Refining a nanobody against a YokE-like PH domain protein

The target is a YokE-like PH domain-containing protein from Cerasibacillus, possibly just one domain of it: MKLLAVQPYIKVQRKITTIKQTKENDQREMRLYDDRVLTKYHEFLIEDVFDMSYRNIGEYGGLLYLHTVKGVYSYQVTSTPQDFIDTFKKTFKKKR

The starting nanobody, numbered sequentially along its chain: QVQLQESGGGLVQAGGSLRLSCAASGNLFGLITMGWYRQAPGKERELVAGITSSGSTYYADSVKGRFTISRDNAKNTVYLQMNSLKPEDTAVYYCAVYLDPSRSRYEPEAYWGQGTQVTVSS

Computed backbone of the complex, before any changes:
Amino acid sequence: MKLLAVQPYIKVQRKITTIKQTKENDQREMRLYDDRVLTKYHEFLIEDVFDMSYRNIGEYGGLLYLHTVKGVYSYQVTSTPQDFIDTFKKTFKKKR
Amino acid sequence: QVQLQESGGGLVQAGGSLRLSCAASGNLFGLITMGWYRQAPGKERELVAGITSSGSTYYADSVKGRFTISRDNAKNTVYLQMNSLKPEDTAVYYCAVYLDPSRSRYEPEAYWGQGTQVTVSS
């Protein structure tokens, strides 16, 4: 599988580990491969991802949505994910 | 709170057409997508088509080229034009709306209609 694009994202999680941090705002990455999208906790086959969209919610960020066979998943992003979305659409989604 | 009113289902012969409508009422702040799912007897509910708040459309492979989703923003209504219907399209069709009114949610809220039966006879 070939890596095509990377999108950093933030996810607030409750962690019960040896490191008790109330916020774990580390470098999670959404990785777009030629056959799948990988996140820390999910793997989506490309055929199961129908679209990606972005909502700017202001105050330094927005939400990246994956539209999948299982529903819509959201990921908080601090930078506009336009290059990531464009790469996905150019690679896997033709006009109409 | 969001309410969805579906219409347009029914019985049709194979090769025929139907047009489904889904009128959304209530507060659509945070709208991600509106769309249609279907559930046939003995199968799991599956996505048919969706249209995002920006107007981009997406379709399941099984309906591409035959079904068209569209939206009338003035009426907050989504339509599914179903052409070249096949018996395997027989299912209950559900309108769905995904919202994320909160900026901190990880799972958008989904709202569902009652469903409308589509039956395609051979």
């Amino acid at each position: 599988m070939k890596l095509l694009a990377v999108q950093p994202y933030i996810k607030v999680q409750r962690k019960i580990t040896t490191i008790k941090q109330t916020k774990e705002n580390d470098q999670r990455e959404m990785r777009l491969y030629d056959d799948r999208v990988l996140t820390k906790y999910h793997e989506f086959l490309i055929e199961d991802v129908f679209d990606m969209s972005y909502r700017n919610i202001g105050e330094y960020g927005g939400l990246l949505y994956l539209h999948t066979v299982k529903g819509v998943y959201s990921y908080q992003v601090t930078s506009t994910p336009q290059d990531f979305i464009d790469t996905f659409k150019k690679t896997f989604k033709k006009k109409r | 709170q969001v309410q969805l009113q579906e219409s347009g289902g029914g019985l049709v012969q194979a090769g025929g057409s139907l047009r489904l409508s889904c009128a959304a009422s209530g507060n659509l702040f945070g709208l991600i997508t509106m769309g249609w799912y279907r559930q046939a007897p003995g199968k799991e509910r599956e996505l048919v088509a969706g249209i995002t708040s920006s107007g981009s459309t997406y379709y399941a492979d099984s309906v591409k080229g035959r079904f068209t989703i569209s939206r009338d923003n003035a009426k907050n209504t989504v339509y599914l034009q179903m052409n070249s219907l096949k018996p395997e399209d027989t299912a209950v069709y559900y309108c769905a709306v995904y919202l994320d009114p909160s900026r901190s949610r990880y799972e958008p809220e989904a709202y569902w209609g009652q469903g409308t039966q589509v039956t395609v006879s051979s």

All structures and effects here were computed rather than measured, with each effect derived by comparing how the predicted interfaces scored.

The first candidate was p.Thr33Tyr/p.Tyr59Ser/p.Glu107Arg, one swap in each binding loop. Thr33 had rested against the target's His67, while Tyr59 and Glu107 only grazed its Phe50 and Ser74. Predicted binding was reduced relative to the starting design, which remained the reference. The model found no convincing placement for the candidate, so the contacts cannot say which swap was responsible.

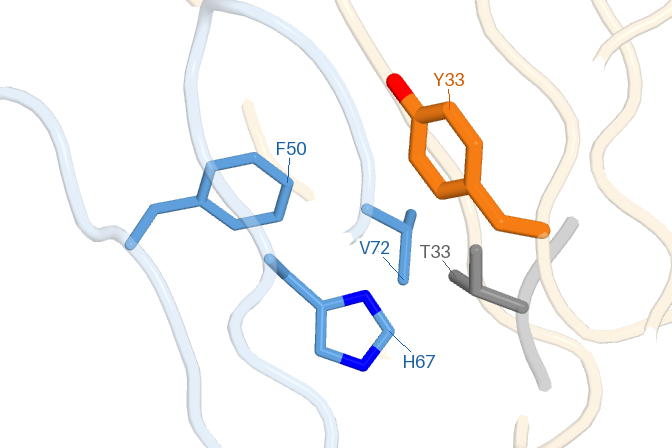
The p.Thr33Tyr swap near target Phe50, His67 and Val72, with the old side chain in gray, the new one in orange and target residues in blue. Here and below, any dashes link polar atoms that lie close in one sampled model; some don't hold up in repeat predictions, and the text doesn't count them.

In p.Gly30Asp/p.Tyr98Asp/p.Tyr106Leu, the glycine lay in CDR1, at the fringe of target Arg55. In CDR3, Tyr98 had covered the target's Gly71 and Val72, and Tyr106 had leaned on its Lys11 and made a backbone hydrogen bond to its Ser74. This candidate scored far below the reference and had no reliable pose. Replacing a ring with a charge beside a valine is plausibly costly, though that swap was not isolated.

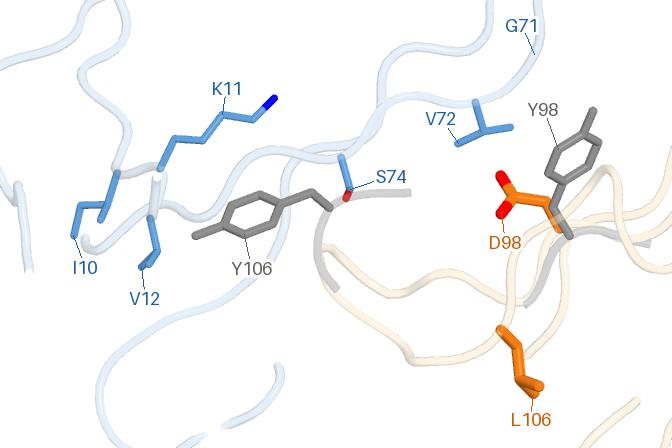
The p.Tyr106Leu and p.Tyr98Asp swaps laid onto the earlier pose, near target Lys11, Gly71, Val72 and Ser74.

The single swap p.Pro108Tyr replaced a CDR3 proline that sat against target Val72 and Ser74. The predicted effect was strongly negative, and the binding position became uncertain. Perhaps this version of the loop needed proline's rigidity or could not fit a larger ring.

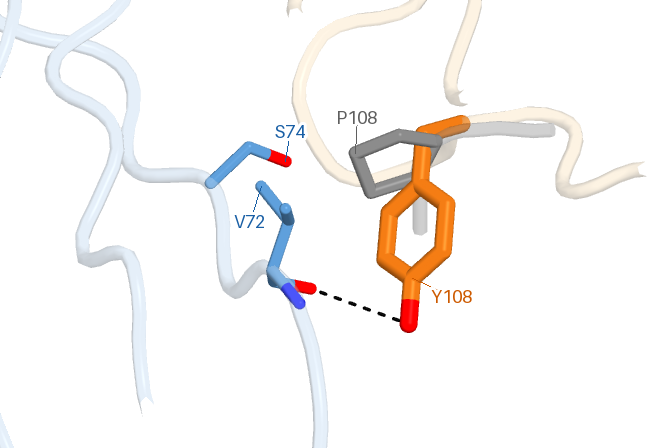
The p.Pro108Tyr swap beside target Val72 and Ser74.

Next door, p.Glu107Asp shortened a side chain that had only brushed target Ser74. Predicted binding improved, and this became the reference. Asp107 formed a salt bridge with the target's Lys11, lay against its Tyr73 and made hydrogen bonds involving backbone atoms with its Arg14 and Ser74. The shorter side chain probably held the same charge in a more useful place. Farther off, the binder's Leu47 and Thr52 gained contacts while its Tyr58 lost some.

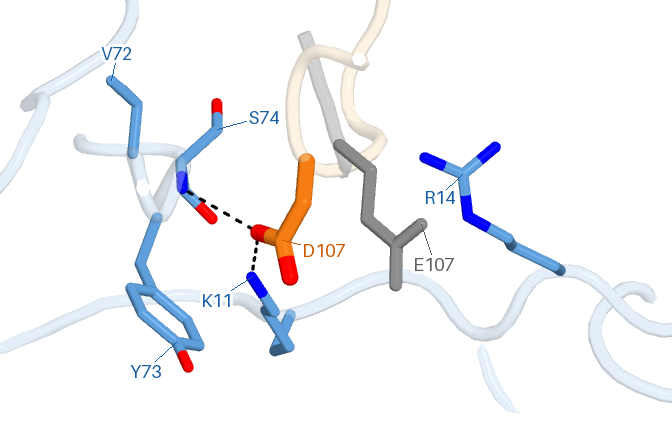
The p.Glu107Asp swap among target Lys11, Arg14, Tyr73 and Ser74.

Three small hydroxyl residues changed in p.Thr33Ser/p.Thr52Ser/p.Ser56Thr. Thr33 had hydrogen-bonded to target His67. In CDR2, Thr52 and Ser56 had both hydrogen-bonded to target Asp51, and Thr52 also touched the target's Phe50 and His67. The candidate scored above the reference and replaced it. Ser33 made little contact, Ser52 kept its bond, and Thr56 merely rested on the aspartate, which gained a bond from the binder's Ser54. Trimming methyl groups may have let the loops settle, but no single swap can take the credit.

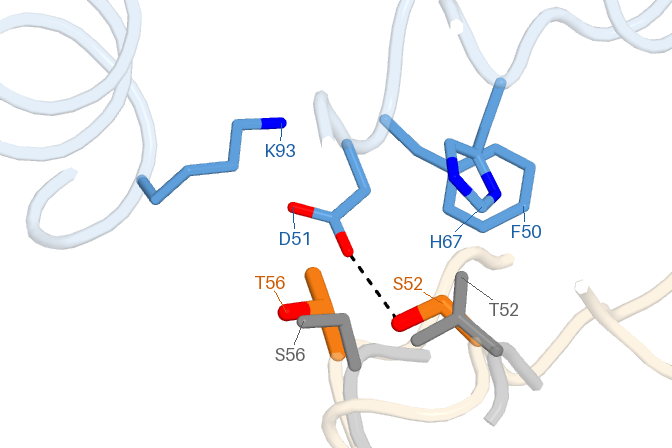
The p.Thr52Ser and p.Ser56Thr swaps near target Phe50, Asp51, His67 and Lys93.

Then p.Thr56Tyr put a ring where threonine had touched only target Asp51. By the model, this candidate was more likely to bind, and it was carried forward. Tyr56 kept that contact and reached the target's Lys89 and Lys93. Aromatic rings pack well along the hydrocarbon stems of lysines, which likely explains the gain. The binder's Ile32, Ser33 and Ser52 also picked up contacts, although its Ser54 lost the new hydrogen bond.

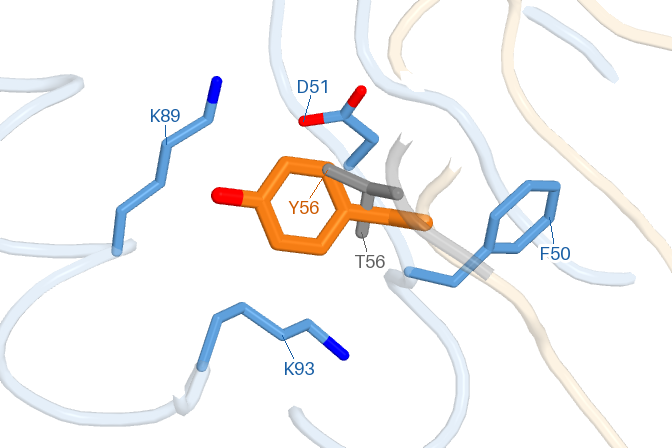
The p.Thr56Tyr swap near target Asp51, Lys89 and Lys93.

In p.Leu31Met/p.Thr57Ser/p.Tyr58Asn, the leucine and threonine had been marginal neighbors of target Arg55 and Phe50, whereas Tyr58 had spanned the target's Phe50 and Val69. The result was far inferior by the score. Met31 and Ser57 made no consistent contact, and Asn58 touched the phenylalanine but not the valine. Lost cover over this hydrophobic patch is the likeliest cause.

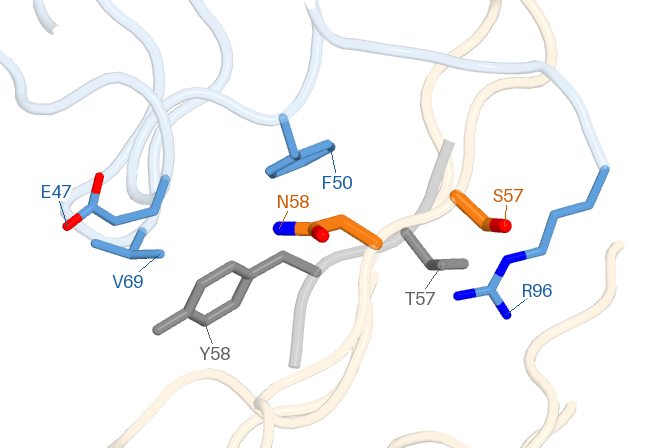
The p.Tyr58Asn and p.Thr57Ser swaps near target Glu47, Phe50 and Val69.

With p.Gly30Arg, a long, positive side chain replaced the glycine that skirted target Arg55. Predicted binding fell sharply. Arg30 lay against that arginine, putting like charges together, while the binder's Asp100 gained a salt bridge to it but stopped packing on target Tyr65. Repulsion may have contributed. The earlier candidate with aspartate here also fared poorly, so the loop may simply prefer glycine.

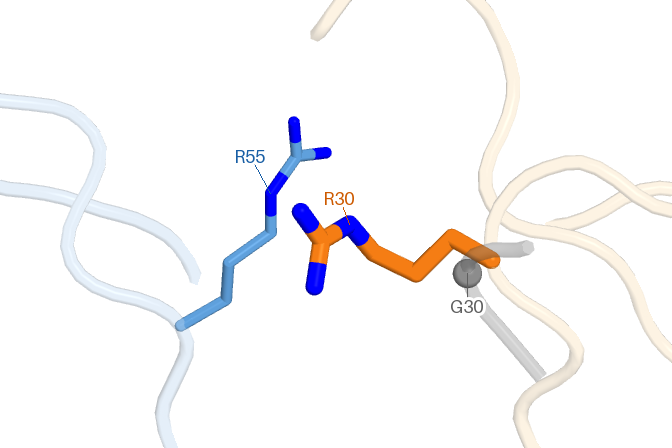
The p.Gly30Arg swap beside target Arg55.

The candidate p.Tyr98Trp/p.Asp100Glu/p.Pro108Tyr reworked CDR3. Tyr98 had covered target Gly71 and Val72, Asp100 had hydrogen-bonded to target Tyr65 and, through the backbone, Arg55, and Pro108 now rested on target Tyr65 and Val72. The predicted effect was positive, and all three swaps entered the reference.

Trp98 covered the same patch, and Glu100 formed a salt bridge with target Arg55. Tyr108 lay across the target's Tyr65, Val72 and Ser74 and hydrogen-bonded to the valine's backbone. In the framework, the binder's Tyr37 gained a bond to the backbone of target Val69. Since p.Pro108Tyr alone had scored badly in the starting design, its effect apparently depended on its companions or on the intervening swaps.

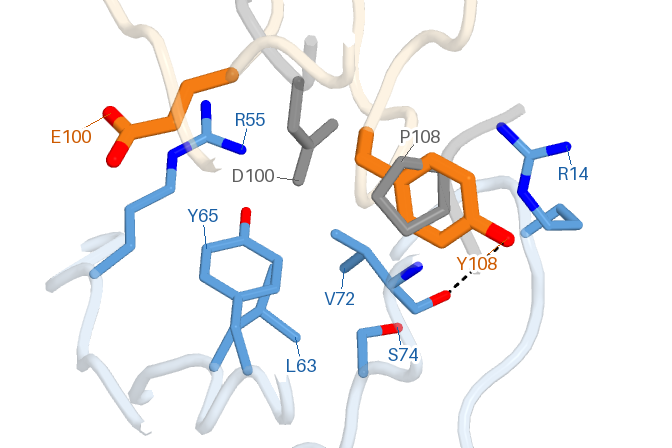
The p.Pro108Tyr and p.Asp100Glu swaps near target Arg55, Tyr65, Val72 and Ser74.

Three aromatic positions changed in p.Tyr56Trp/p.Trp98Phe/p.Tyr108Gln. Their old rings had met, respectively, the target's Asp51 and nearby lysines, its Gly71 and Val72, and its Tyr65, Val72 and Ser74. This candidate was much less likely to bind, by the model. Trp56 traded target Lys89 and Lys93 for Lys94, and Phe98 kept the same partners. Gln108 made hydrogen bonds but no longer packed on target Tyr65, and the binder's Tyr37 lost its bond. Poorer packing at either 56 or 108 could account for the drop.

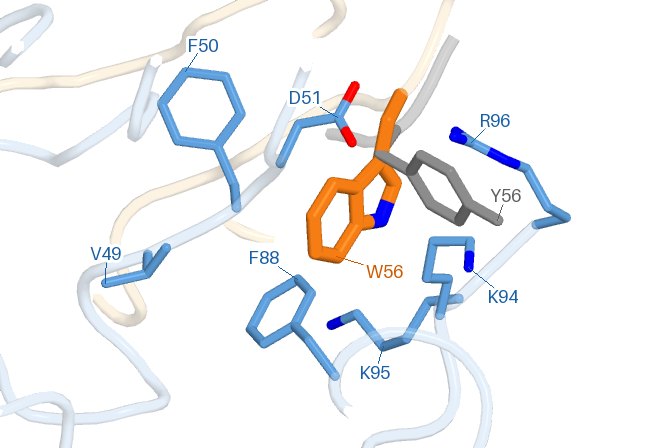
The p.Tyr56Trp swap near target Phe50, Asp51 and Lys94.

The swaps p.Ser52Thr/p.Tyr58Ile/p.Glu100Ile altered the serine bonded to target Asp51, the ring on target Phe50 and Val69, and the salt bridge to target Arg55. The candidate scored far below the reference, with no dependable pose. Earlier references had tolerated Thr52, so suspicion falls more on the loss of the ring or the charge.

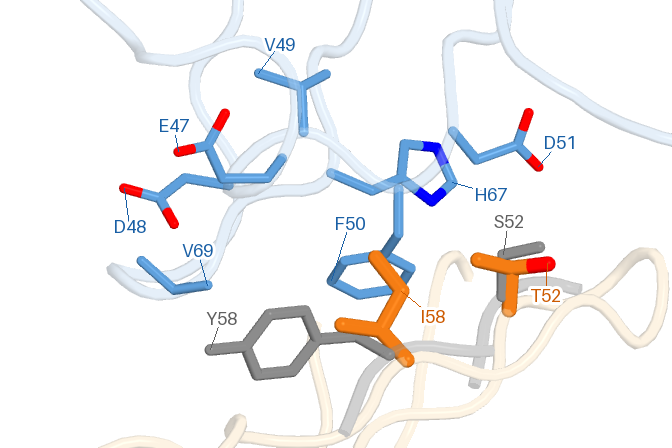
The p.Ser52Thr and p.Tyr58Ile swaps laid onto the earlier pose, near target Phe50, Asp51, His67 and Val69.

On its own, p.Ser52Arg enlarged a residue nestled among target Phe50, Asp51 and His67. Predicted binding was greatly reduced, and the model could not settle on a complex. Arginine might seem a natural partner for aspartate, but a space that accepted serine and threonine probably had no room for it.

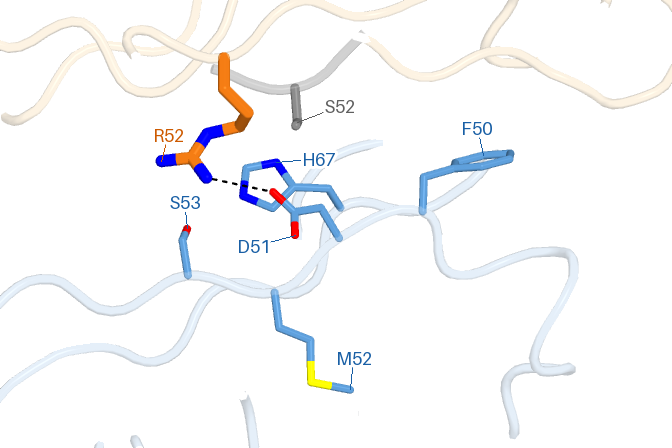
The p.Ser52Arg swap near target Phe50, Asp51 and His67.

In CDR1, p.Ile32His replaced a side chain lodged against target Tyr65, His67 and Val72. The predicted effect was heavily negative, again without a trustworthy pose. A flat, polar ring presumably filled this largely nonpolar spot less well than branched isoleucine.

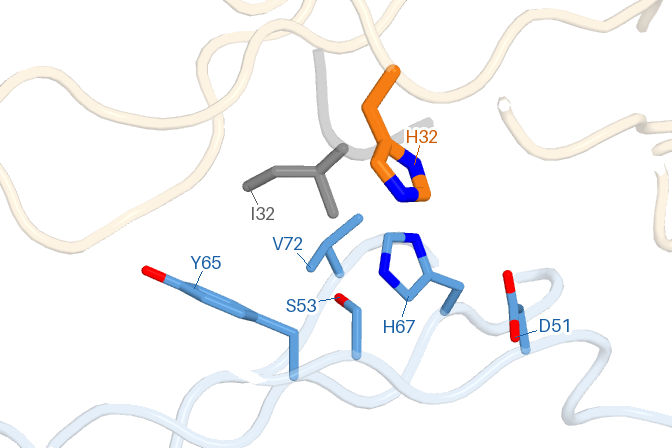
The p.Ile32His swap near target Tyr65, His67 and Val72.

The swap p.Tyr108Asp exchanged the ring lying over target Tyr65, Val72 and Ser74 for a short acid. It proved far inferior by the score and left the placement unresolved. Like the glutamine result, this suggests that the surface needs nonpolar cover, which both proline and tyrosine could supply.

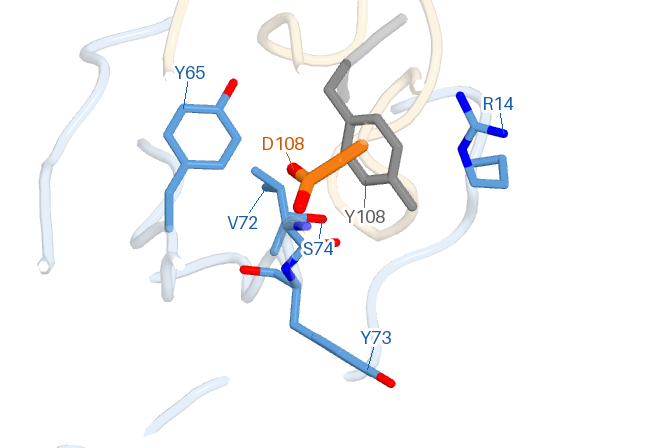
The p.Tyr108Asp swap laid onto the earlier pose, near target Tyr65, Val72 and Ser74.

In p.Gly50Asn/p.Tyr106Thr/p.Tyr108Phe, Gly50 had only grazed target Phe50, and Tyr106 by now barely reached target Arg55. Tyr108 had supplied both packing and a bond to the backbone of target Val72. Predicted binding dropped steeply, and no clear pose emerged. Crowding at 50 or the missing hydroxyl at 108 could be responsible, but the two cannot be separated.

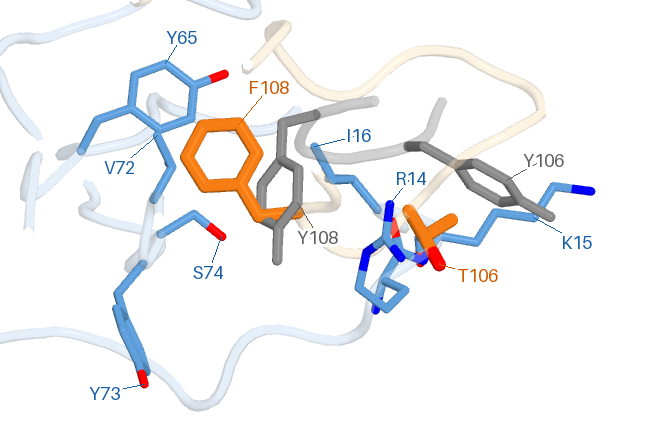
The p.Tyr108Phe and p.Tyr106Thr swaps laid onto the earlier pose, near target Arg14, Tyr65, Val72 and Ser74.

Taken alone, p.Tyr106Asp changed that same tyrosine on the outskirts of target Arg55. Predicted binding was essentially unchanged, and the reference stayed. Asp106 was just as peripheral, suggesting that this side chain now contributed little.

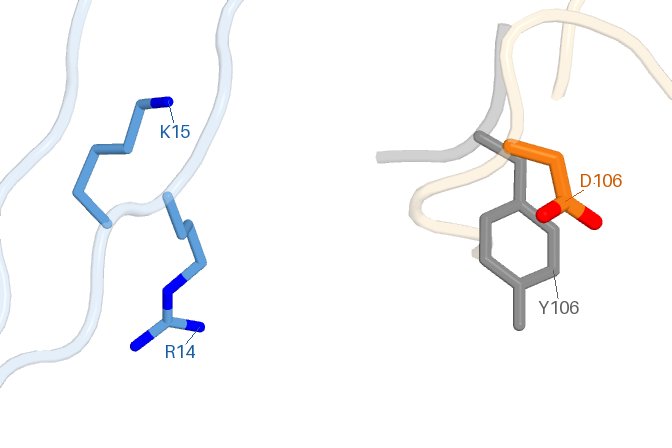
The p.Tyr106Asp swap near target Arg14 and Lys15.

In p.Ser33Gly/p.Ser54Asn/p.Tyr106Ala, Ser33 had sat against target Phe50 and His67. Ser54 had lightly touched target Asp51 and Lys89, and Tyr106 had been marginal. The candidate scored well below the reference and could not be placed with confidence. Given the tolerance just seen at 106, the serine swaps are the likelier cause.

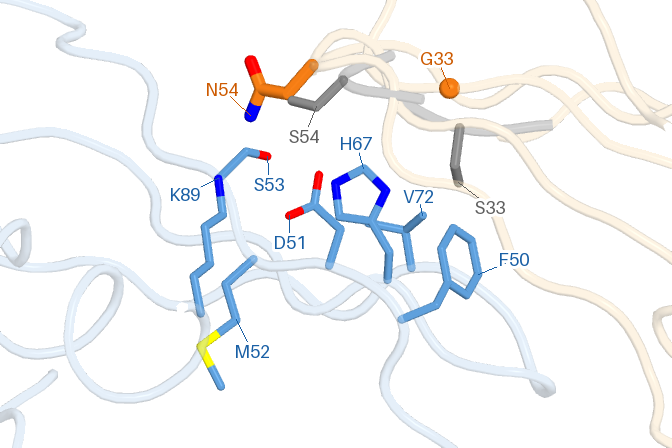
The p.Ser54Asn and p.Ser33Gly swaps near target Phe50, Asp51, His67 and Lys89.

The swap p.Tyr58Ala removed the ring spanning target Phe50 and Val69. By the model, binding became far less likely. Ala58 touched only the phenylalanine, and the binder's Ser33, Tyr37 and Tyr108 each lost contact with a partner. Together with the asparagine and isoleucine candidates, this suggests that the ring helped seat the whole nanobody.

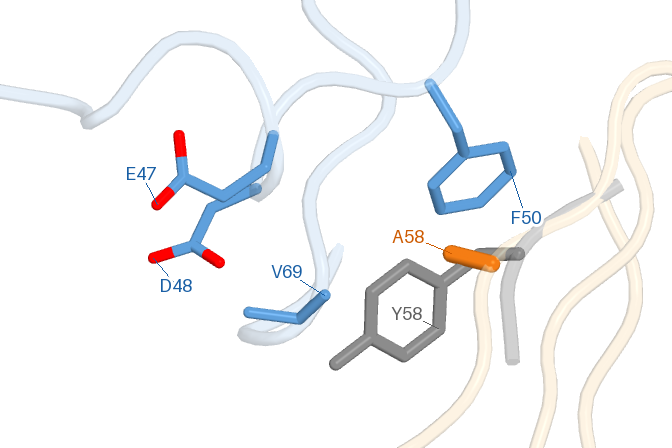
The p.Tyr58Ala swap near target Phe50 and Val69.

The best design overall carried p.Thr33Ser/p.Thr52Ser/p.Ser56Tyr/p.Tyr98Trp/p.Asp100Glu/p.Glu107Asp/p.Pro108Tyr. It scored far above the start, with a confidently predicted interface.

Its sequence: QVQLQESGGGLVQAGGSLRLSCAASGNLFGLISMGWYRQAPGKERELVAGISSSGYTYYADSVKGRFTISRDNAKNTVYLQMNSLKPEDTAVYYCAVWLEPSRSRYDYEAYWGQGTQVTVSS

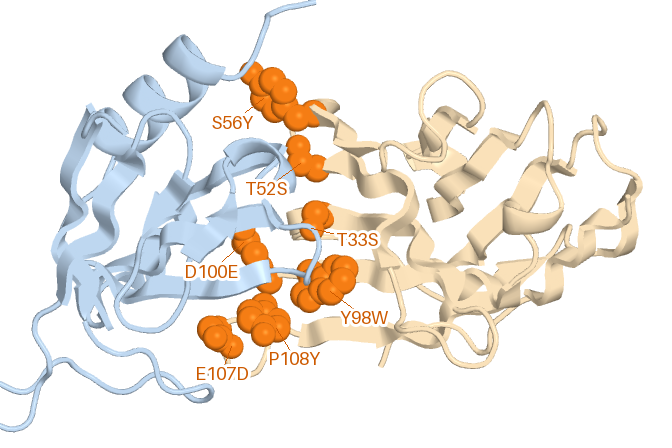
The final complex, with the target in pale blue, the binder in pale orange and side chains that differ from the start as orange spheres.

For this target, the predictions favor nonpolar cover over its exposed strands. The binder's Ile32 and Tyr108 supply that around target Tyr65 and Val72, helped by Trp98 over target Gly71 and Val72, while the binder's Tyr58 spans target Phe50 and Val69. Near target Asp51, they favor a small hydroxyl residue at binder position 52 and a tyrosine at 56 that reaches the target's lysines. In CDR3 they favor two acids: Glu100, paired with target Arg55, and the short Asp107, which ended up against target Leu63 and hydrogen-bonded to target Tyr65 and Ser74.

The predictions argue against bulk at binder position 52, arginine at 30, polar replacements at 32 or 108, and losing the ring at 58. Position 106 appears to have room for variation. Tyr108 is favored only in context, as it scored poorly when placed alone in the starting design.